# Designing a minibinder against an exonuclease domain

The target is an exonuclease domain-containing protein from Pseudomonadota.

Target sequence: MRLTRPSNRSTPPFIDVEASGLGRGSYPIEVGIILADGSRHCWLIRPAEHWTHWDPTAEAIHGISQARLGALGRLPAEVAALLNRHLAGQTVYSDAWGNDMPWLAKLFDEAGVPQRFRLESVRALLDDVQVAAWHPTKERLAKALCCVRHRASGDAMLLQQTWLEVGYVHSHAA

Starting binder sequence: SLLYRYLKYAIKKAKEKGNKRAGEIEKKLAEKGDYPGEDPMYREKWEKYSREYKDAFKNKDYERVIEGIEEILR

Computed backbone of the complex, before any changes:
Amino acid sequence: MRLTRPSNRSTPPFIDVEASGLGRGSYPIEVGIILADGSRHCWLIRPAEHWTHWDPTAEAIHGISQARLGALGRLPAEVAALLNRHLAGQTVYSDAWGNDMPWLAKLFDEAGVPQRFRLESVRALLDDVQVAAWHPTKERLAKALCCVRHRASGDAMLLQQTWLEVGYVHSHAA
Amino acid sequence: SLLYRYLKYAIKKAKEKGNKRAGEIEKKLAEKGDYPGEDPMYREKWEKYSREYKDAFKNKDYERVIEGIEEILR
Repeated sequence: MRLTRPSNRSTPPFIDVEASGLGRGSYPIEVGIILADGSRHCWLIRPAEHWTHWDPTAEAIHGISQARLGALGRLPAEVAALLNRHLAGQTVYSDAWGNDMPWLAKLFDEAGVPQRFRLESVRALLDDVQVAAWHPTKERLAKALCCVRHRASGDAMLLQQTWLEVGYVHSHAA
Repeated sequence: SLLYRYLKYAIKKAKEKGNKRAGEIEKKLAEKGDYPGEDPMYREKWEKYSREYKDAFKNKDYERVIEGIEEILR
């Protein structure tokens, strides 16, 4: 077994986005990040007035009410600024790029500022062996970490832990 | 992804309400998995069935819910 692992400089940051639902008109309601140093941030997003989509099934899954978003959510411009502050000049990775990219674009369009970081798929970090191992590793770690409440920063942390584990166990360079 | 969690949740509810095919579809979803880079294709299928799926779930028509999930997984 190899004892070495990627240095802290090489650990990627990860992002997860919760939304009002799937499909046309959906919008982000929570964003969570984990940085290369392991620090985590999570922000609820107060929907813009014209963001009217709402799927009760999605609410049953993520547990975030519209009332909670109105009471505790930060304005889209504030969350966009926080994301830029933490991620400017970096590439952040997502396991659902096809959904997260449009949701982030909607956030930054509402905020009226450019996204100053790149969003890429975790697939870009993985070789074929690691991709094949990804889902079962993530499922096992999700159970082991006992994520009782679903929050976007907890899911982002799960992505980082999954990347570390598939890289450690399935490294070609070992 | 939210889509994978959606499908798992809907299957769970159908199973709880006695749908006889839910267990088979649960196995198909688990075999399919939730791998990075696969979500754009499922998003297109979801958009095709999203209105019908939402109405079926709201109306507790779990046979139709399972039928829709089967189409997504095909």

All structures here are modelled, and every effect on binding comes from computation rather than experiment.

## The start of helix 1

Design 1 makes two edits, Tyr4→Phe and Phe57→Ala. The binder's Tyr4, in helix 1, rests against the target's His135 and hydrogen-bonds to it, while Phe57, in helix 3, touches the target's Thr57. The result is a poorer predicted binder, so the starting design remains the incumbent, the best so far. Phe4 keeps the ring contact but has no hydroxyl for the hydrogen bond, and Ala57 falls short of the target. Either loss could be responsible.

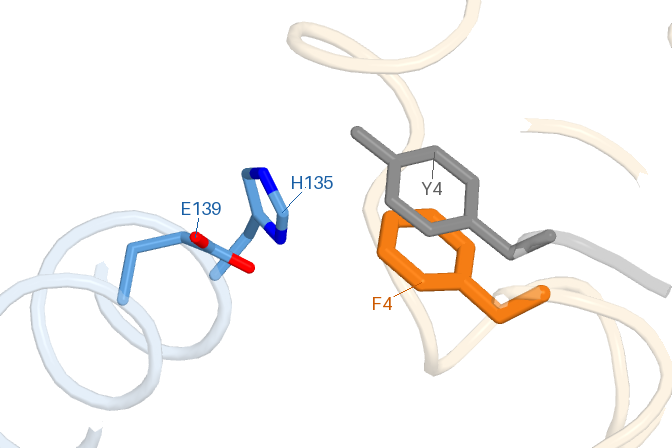
Tyr4→Phe beside the target's His135 and Glu139, with the old side chain in gray, the new one in orange and target residues in blue. Throughout, dashed lines are the polar contacts of just the one model drawn; the discussion ignores those that don't recur across predictions.

Design 2 combines Arg5→Phe with Trp46→Met. Arg5 forms a salt bridge with the target's Glu18 and lies along its Ile61, and Trp46, in helix 3, covers the target's Leu22. These edits are predicted to diminish binding sharply and are discarded. No reliable binding arrangement emerges, but removing both a charge pair and a broad nonpolar surface is a plausible cause.

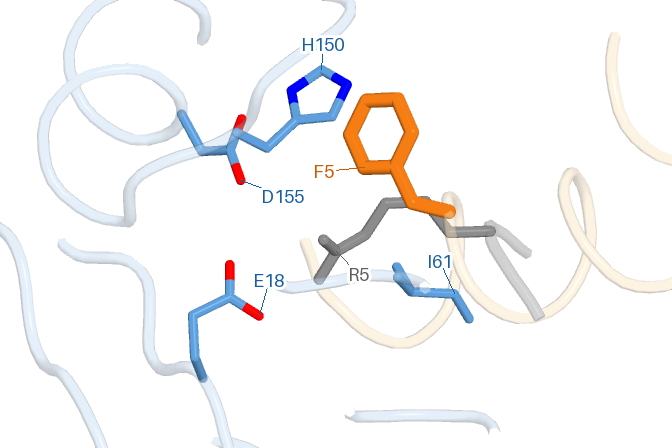
Arg5→Phe with the target's Glu18, Ile61, His150 and Asp155.

## The end of helix 2 and its neighbours

Design 3 introduces Pro36→Leu and Asp39→Glu. Pro36, in helix 2, sits against the target's Val122, Arg123 and Trp134. Asp39, in the following loop, touches the target's Ala96 and hydrogen-bonds to the backbone of its Gly98. The pair is predicted to boost binding, making design 3 the incumbent. Leu36 has no lasting contact with the target, but Glu39 forms a salt bridge with Arg123. Glutamate's extra reach may explain the gain, although replacing a proline could also let the backbone settle differently.

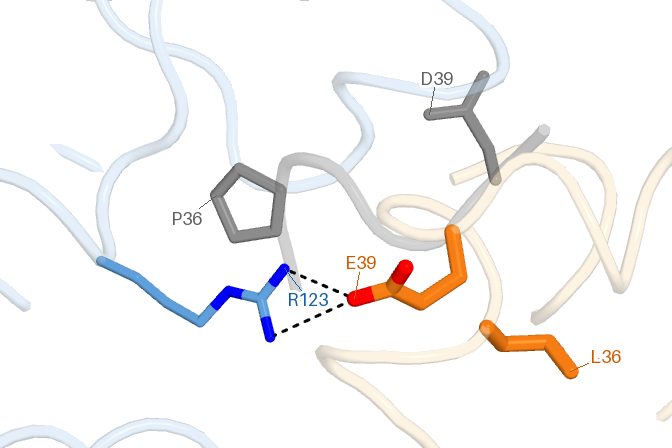
Pro36→Leu and Asp39→Glu with the target's Arg123, the old binder superimposed on the new pose.

Design 4 tries Tyr4→Arg and Lys15→Arg in helix 1. Tyr4 now leans on the target's His135 and hydrogen-bonds to its Glu139, whereas Lys15 has no regular partner. This is a poorer predicted binder, and design 3 stays. Arg4 only grazes His135, and Arg15 remains out of contact. Backbone hydrogen bonds from the binder's Gly37 and Glu38 to the target's Asn99 and Gly98 also vanish, suggesting that the cost extends beyond the edited sites.

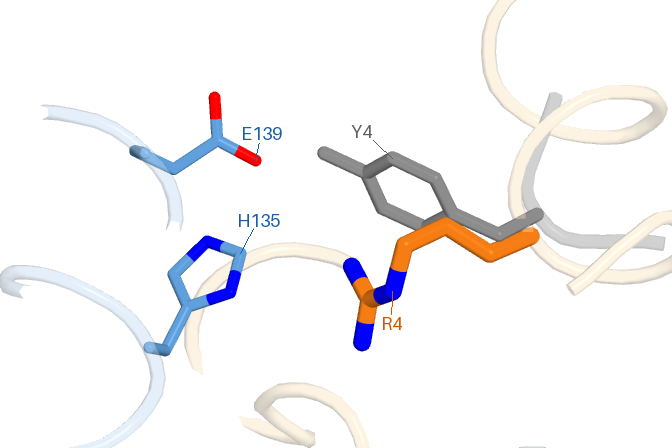
Tyr4→Arg near the target's His135 and Glu139.

Design 5 pairs the same Tyr4→Arg, at His135 and Glu139, with Gly37→Lys. The binder's Gly37 makes backbone-to-backbone hydrogen bonds with the target's Trp97, Gly98 and Asn99. Here the edits are predicted to diminish binding greatly, and neither is kept. The binder cannot be placed with any certainty. Since design 4 suffers less with the same arginine, suspicion falls on Lys37: two backbones this close may leave little room for a side chain.

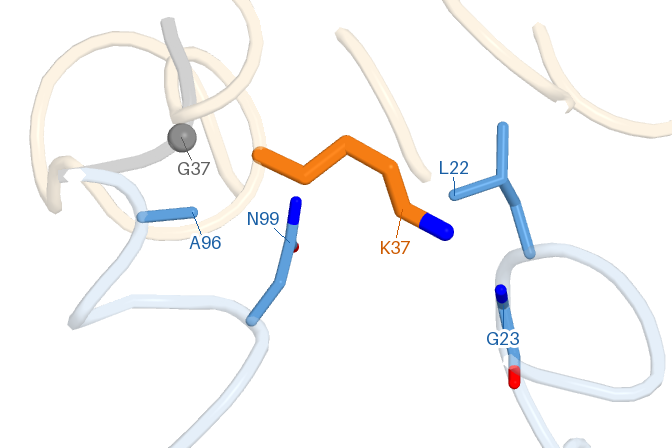
Gly37→Lys superimposed on the earlier pose, with the target's Leu22, Gly23, Ala96 and Asn99.

Design 6 carries Ser1→Trp and Glu38→His. The binder's N-terminal Ser1 brushes the target's Ala96 and Lys138. Glu38 lies against the target's Asp95 and hydrogen-bonds to its Ser121 and to the backbone from Ala96 to Gly98. A much poorer predicted binder results and is set aside. Without a dependable model of the complex, the cause is uncertain, though either new ring could crowd the target's loop around Ala96.

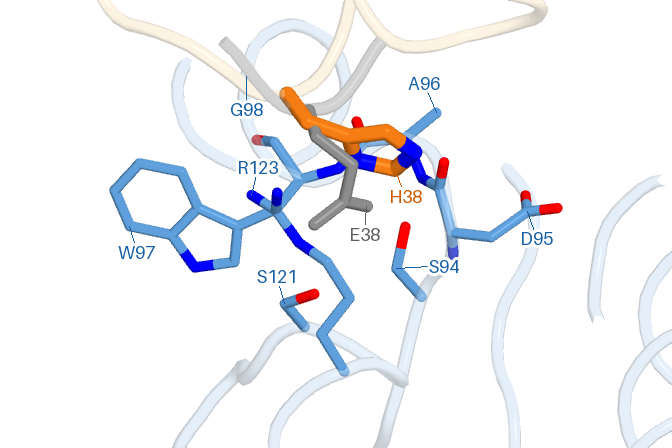
Glu38→His superimposed on the earlier pose, with the target's Ser94 to Gly98, Ser121 and Arg123.

Design 7 removes acidic side chains through Glu39→Lys and Glu47→Leu. Glu39 pairs with the target's Arg123, and Glu47, in helix 3, touches the target's Gly23 and Arg24 and hydrogen-bonds to the latter's backbone. The combination is predicted to diminish binding, leaving the incumbent in place. Lys39 loses the salt bridge, as expected of a positive charge offered to an arginine. Leu47 keeps the surface contacts but loses the hydrogen bond, so both edits may contribute.

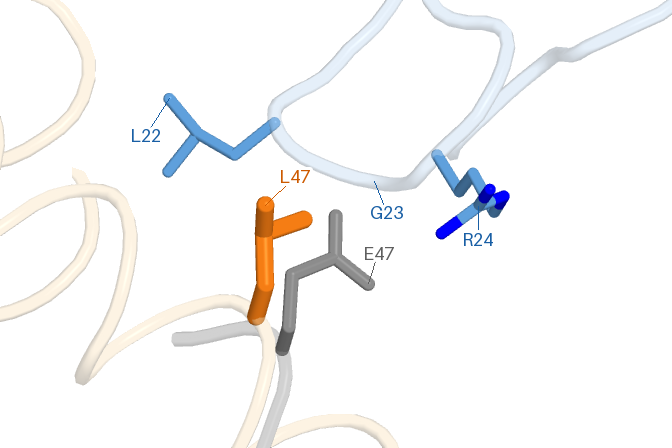
Glu47→Leu beside the target's Leu22, Gly23 and Arg24.

In design 8 the edits are Leu3→Ile and Asp34→Lys. Leu3 meets the target's Leu22. Asp34, in helix 2, touches and hydrogen-bonds to the target's Trp134, but also lies near the like charge of its Asp95. This design is a far poorer predicted binder and is dropped. Ile3 still meets Leu22, while Lys34 finds no partner, and the binder's Tyr6 separates from the target's Asp55. Reversing an apparently awkward charge need not help when the old residue also makes useful contacts.

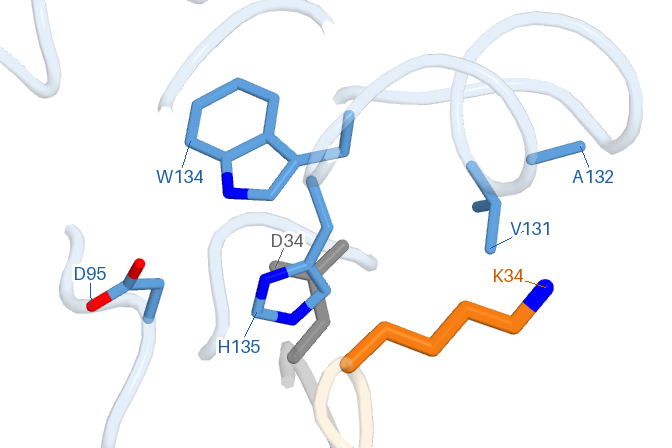
Asp34→Lys with the target's Asp95, Val131, Ala132, Trp134 and His135.

## Along the face of helix 1

Design 9 makes the conservative edits Leu3→Met and Arg5→Lys, where the old residues meet the target's Leu22 and its Glu18 and Ile61, respectively. Together they are predicted to diminish binding, so design 3 stands. Those contacts all survive, and Lys5 even adds a salt bridge to the target's Asp155, although the binder's Leu2 leaves the target's Ala19. The contacts offer no clear explanation.

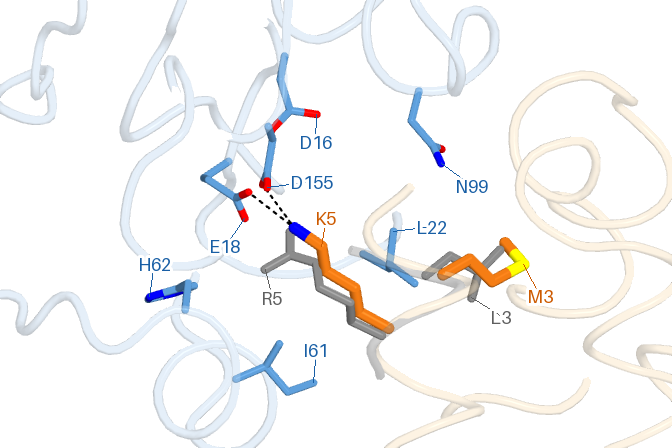
Arg5→Lys and Leu3→Met with target residues including Glu18, Leu22, Ile61 and Asp155.

Design 10 tests Leu3→Val, again at the target's Leu22, with Lys8→Arg, where the lysine forms a salt bridge to the target's Glu139. It is a much poorer predicted binder and is not retained. Both new residues keep their partners, but the binder's Leu2 loses the target's Trp103, and hydrogen bonds to the target's Trp97 and Asn99 disappear. Valine and isoleucine both branch next to the backbone and favor helices less than leucine, which might contribute to the steep declines here and in design 8.

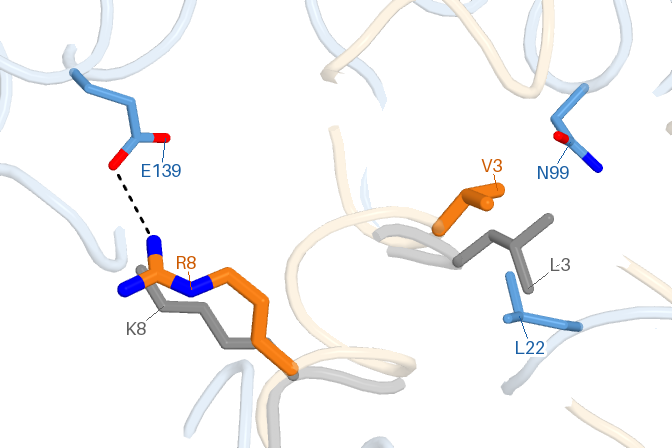
Leu3→Val and Lys8→Arg with the target's Leu22, Asn99 and Glu139.

Design 11 brings together Tyr9→Leu and Asp34→Tyr. Tyr9 spans the target's Thr57 and Ile61, and Asp34 holds its Trp134. The edits are predicted to diminish binding and go no further. Tyr34 spreads over the target's Val122, Arg123, Val131 and Trp134 and hydrogen-bonds to the Arg123 backbone. However, Leu9 only skims Ile61, and the binder's Tyr6 loses the target's Leu22 and Asp55. The losses along helix 1 seem to outweigh the new patch.

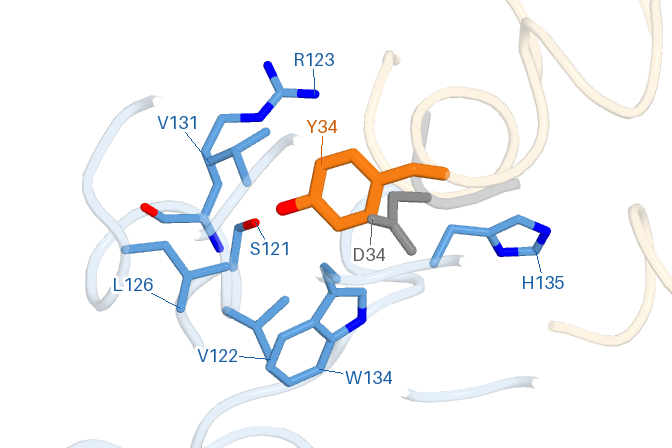
Asp34→Tyr among target residues including Val122, Arg123, Val131 and Trp134.

Design 12 places Ala10→Leu in helix 1 and Glu26→Leu in helix 2. Neither old residue contacts the target consistently. This is a better predicted binder and becomes the incumbent. Leu10 just reaches the target's Thr57, and Leu26 stays clear of the interface. So small a change in contacts explains little, and the leucines may instead steady the binder's own helices.

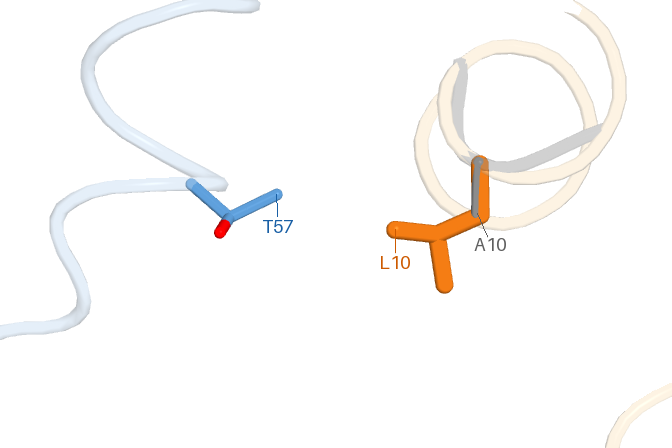
Ala10→Leu near the target's Thr57.

Design 13 applies Tyr4→Arg and Glu47→Leu to this incumbent. Tyr4 touches and hydrogen-bonds to the target's His135, while Glu47 engages its Gly23 and Arg24. The pair is predicted to diminish binding, and design 12 holds. Arg4 preserves both interactions with His135, but Leu47 retains only Gly23, and the binder's Asp34 loses a hydrogen bond to His135. As in design 7, giving up the hydrogen bond to the Arg24 backbone may be part of the cost.

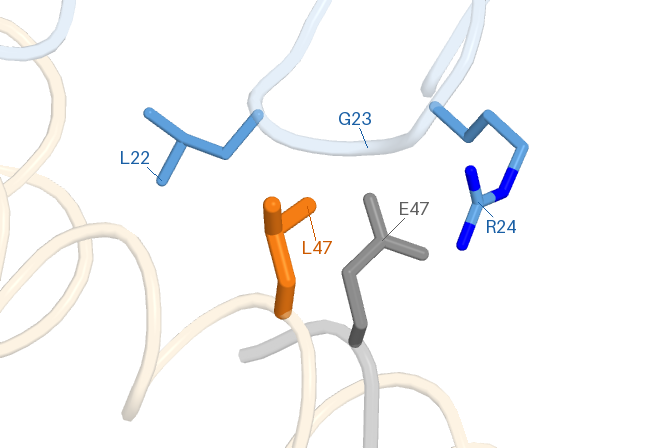
Glu47→Leu with the target's Leu22, Gly23 and Arg24.

Design 14 joins Leu3→Met, at the target's Leu22, to Tyr6→Arg. The binder's Tyr6 nestles among the target's Leu22, Asp55, Thr57, Ala58 and Ile61, hydrogen-bonding to Asp55. The outcome is a far poorer predicted binder, which is rejected. No trustworthy pose is found. Met3 accompanies a milder decline in design 9, so Arg6 is the likelier cause: a flexible, charged chain is probably a poor substitute for a ring in this largely nonpolar site.

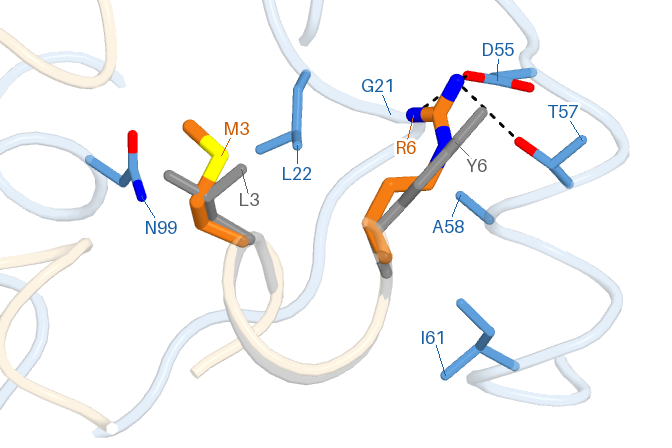
Tyr6→Arg and Leu3→Met with target residues including Leu22, Asp55, Thr57, Ala58 and Ile61.

## Helix 2 and the N-terminus

Design 15 couples Tyr4→Arg with Glu38→Val. Tyr4 is hydrogen-bonded against the target's His135, and Glu38 touches the target's Asp95 while hydrogen-bonding to its Ser121 and the Ala96 to Gly98 backbone. These edits are predicted to boost binding, and design 15 takes over as incumbent.

The binder shifts on the target. Arg4 keeps contact with His135 and forms a salt bridge with Glu139, while Val38 rests on Gly98. The binder's Lys28 and Lys32 gain hydrogen bonds to the target's Thr57 and Leu22 backbone, and its Asp34 moves away from Asp95. Arg4 appears in poorer predicted binders earlier, so its value seems to depend on context. A compact, uncharged residue at 38 may permit a pose that suits it.

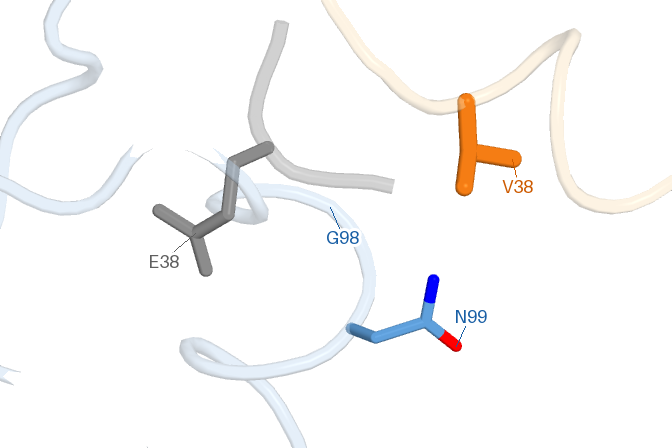
Glu38→Val with the target's Gly98 and Asn99, the old binder superimposed on the new pose.

Design 16 makes Gly33→Ala in helix 2 and Glu47→Leu in helix 3. In the shifted pose, neither old residue has a regular target partner. Predicted binding is essentially unchanged, and design 15 remains. The new residues also stay off the target, which fits the idea that Glu47 matters only while it can reach the target's Arg24.

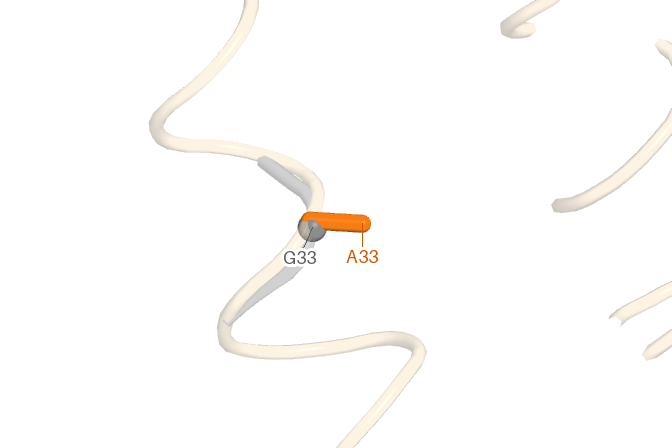
Gly33→Ala, with no target residue near enough to be drawn.

Design 17 introduces Ser1→Tyr and Leu2→Trp. Ser1 lightly contacts the target's Asp16, Asp95, Ala96 and Lys138, and Leu2 fits among its Ala19, Gly21, Leu22, Ala58 and Trp103. The edits are predicted to diminish binding severely and are abandoned. Trp2 keeps those neighbours and adds the target's Glu18, while Tyr1 makes only glancing contacts. Nothing obvious is lost, so crowding is only a guess, though design 6 also puts a large ring at position 1.

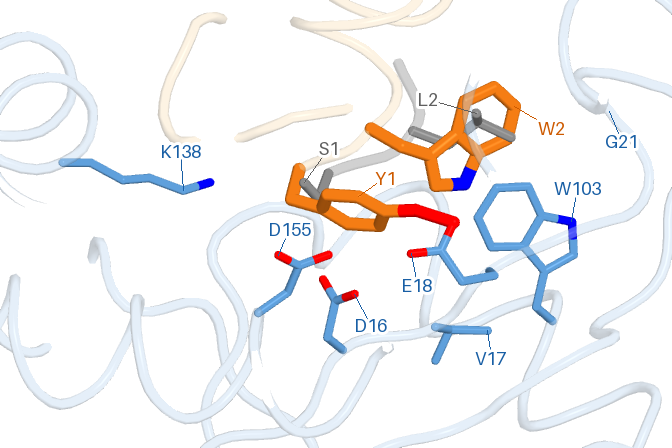
Leu2→Trp and Ser1→Tyr with target residues including Asp16, Glu18, Gly21, Trp103 and Lys138.

## The whole interface

Design 15 is the best overall, a far better predicted binder than the start, with a confidently modelled interface. It carries Tyr4→Arg, Ala10→Leu, Glu26→Leu, Pro36→Leu, Glu38→Val and Asp39→Glu.

Final binder sequence: SLLRRYLKYLIKKAKEKGNKRAGEILKKLAEKGDYLGVEPMYREKWEKYSREYKDAFKNKDYERVIEGIEEILR

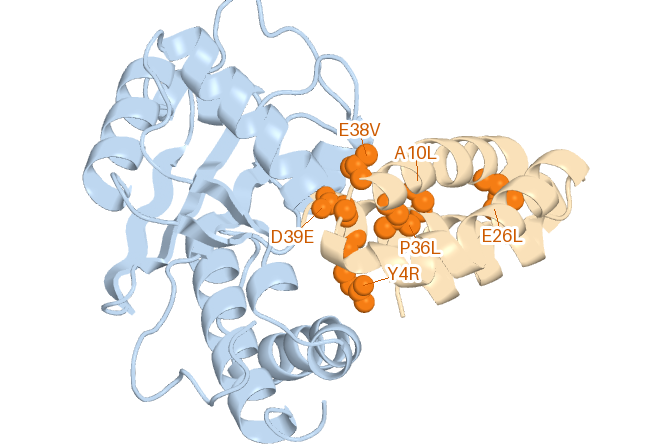
The final complex, with the target in pale blue, the binder in pale orange and side chains that differ from the start as orange spheres.

The predictions favor a binder anchored by helix 1, although paired edits leave individual contributions uncertain. Leucines at binder positions 2 and 3 and tyrosines at 6 and 9 cover the target's surface around Leu22, Thr57 and Ile61. Positive charges flank them: Arg5 pairs with the target's Glu18, and Arg4 and Lys8 with its Glu139, with Arg4 favored only alongside Val38. From helix 2, Lys28 and Lys32 add hydrogen bonds.

At the end of helix 2, the models favor glycine at 37, compact valine at 38 and glutamate at 39. In the final pose, Glu39 hydrogen-bonds to the target's Trp97 to Asn99 backbone instead of pairing with Arg123. The binder's Pro40, Met41 and Tyr42 then cover the target's patch around Arg123, Trp134 and His135.

The predictions argue against large rings at binder positions 1 and 2, replacing Leu3 or Arg5, removing the rings at 6 and 9, and placing lysine at 34, 37 or 39.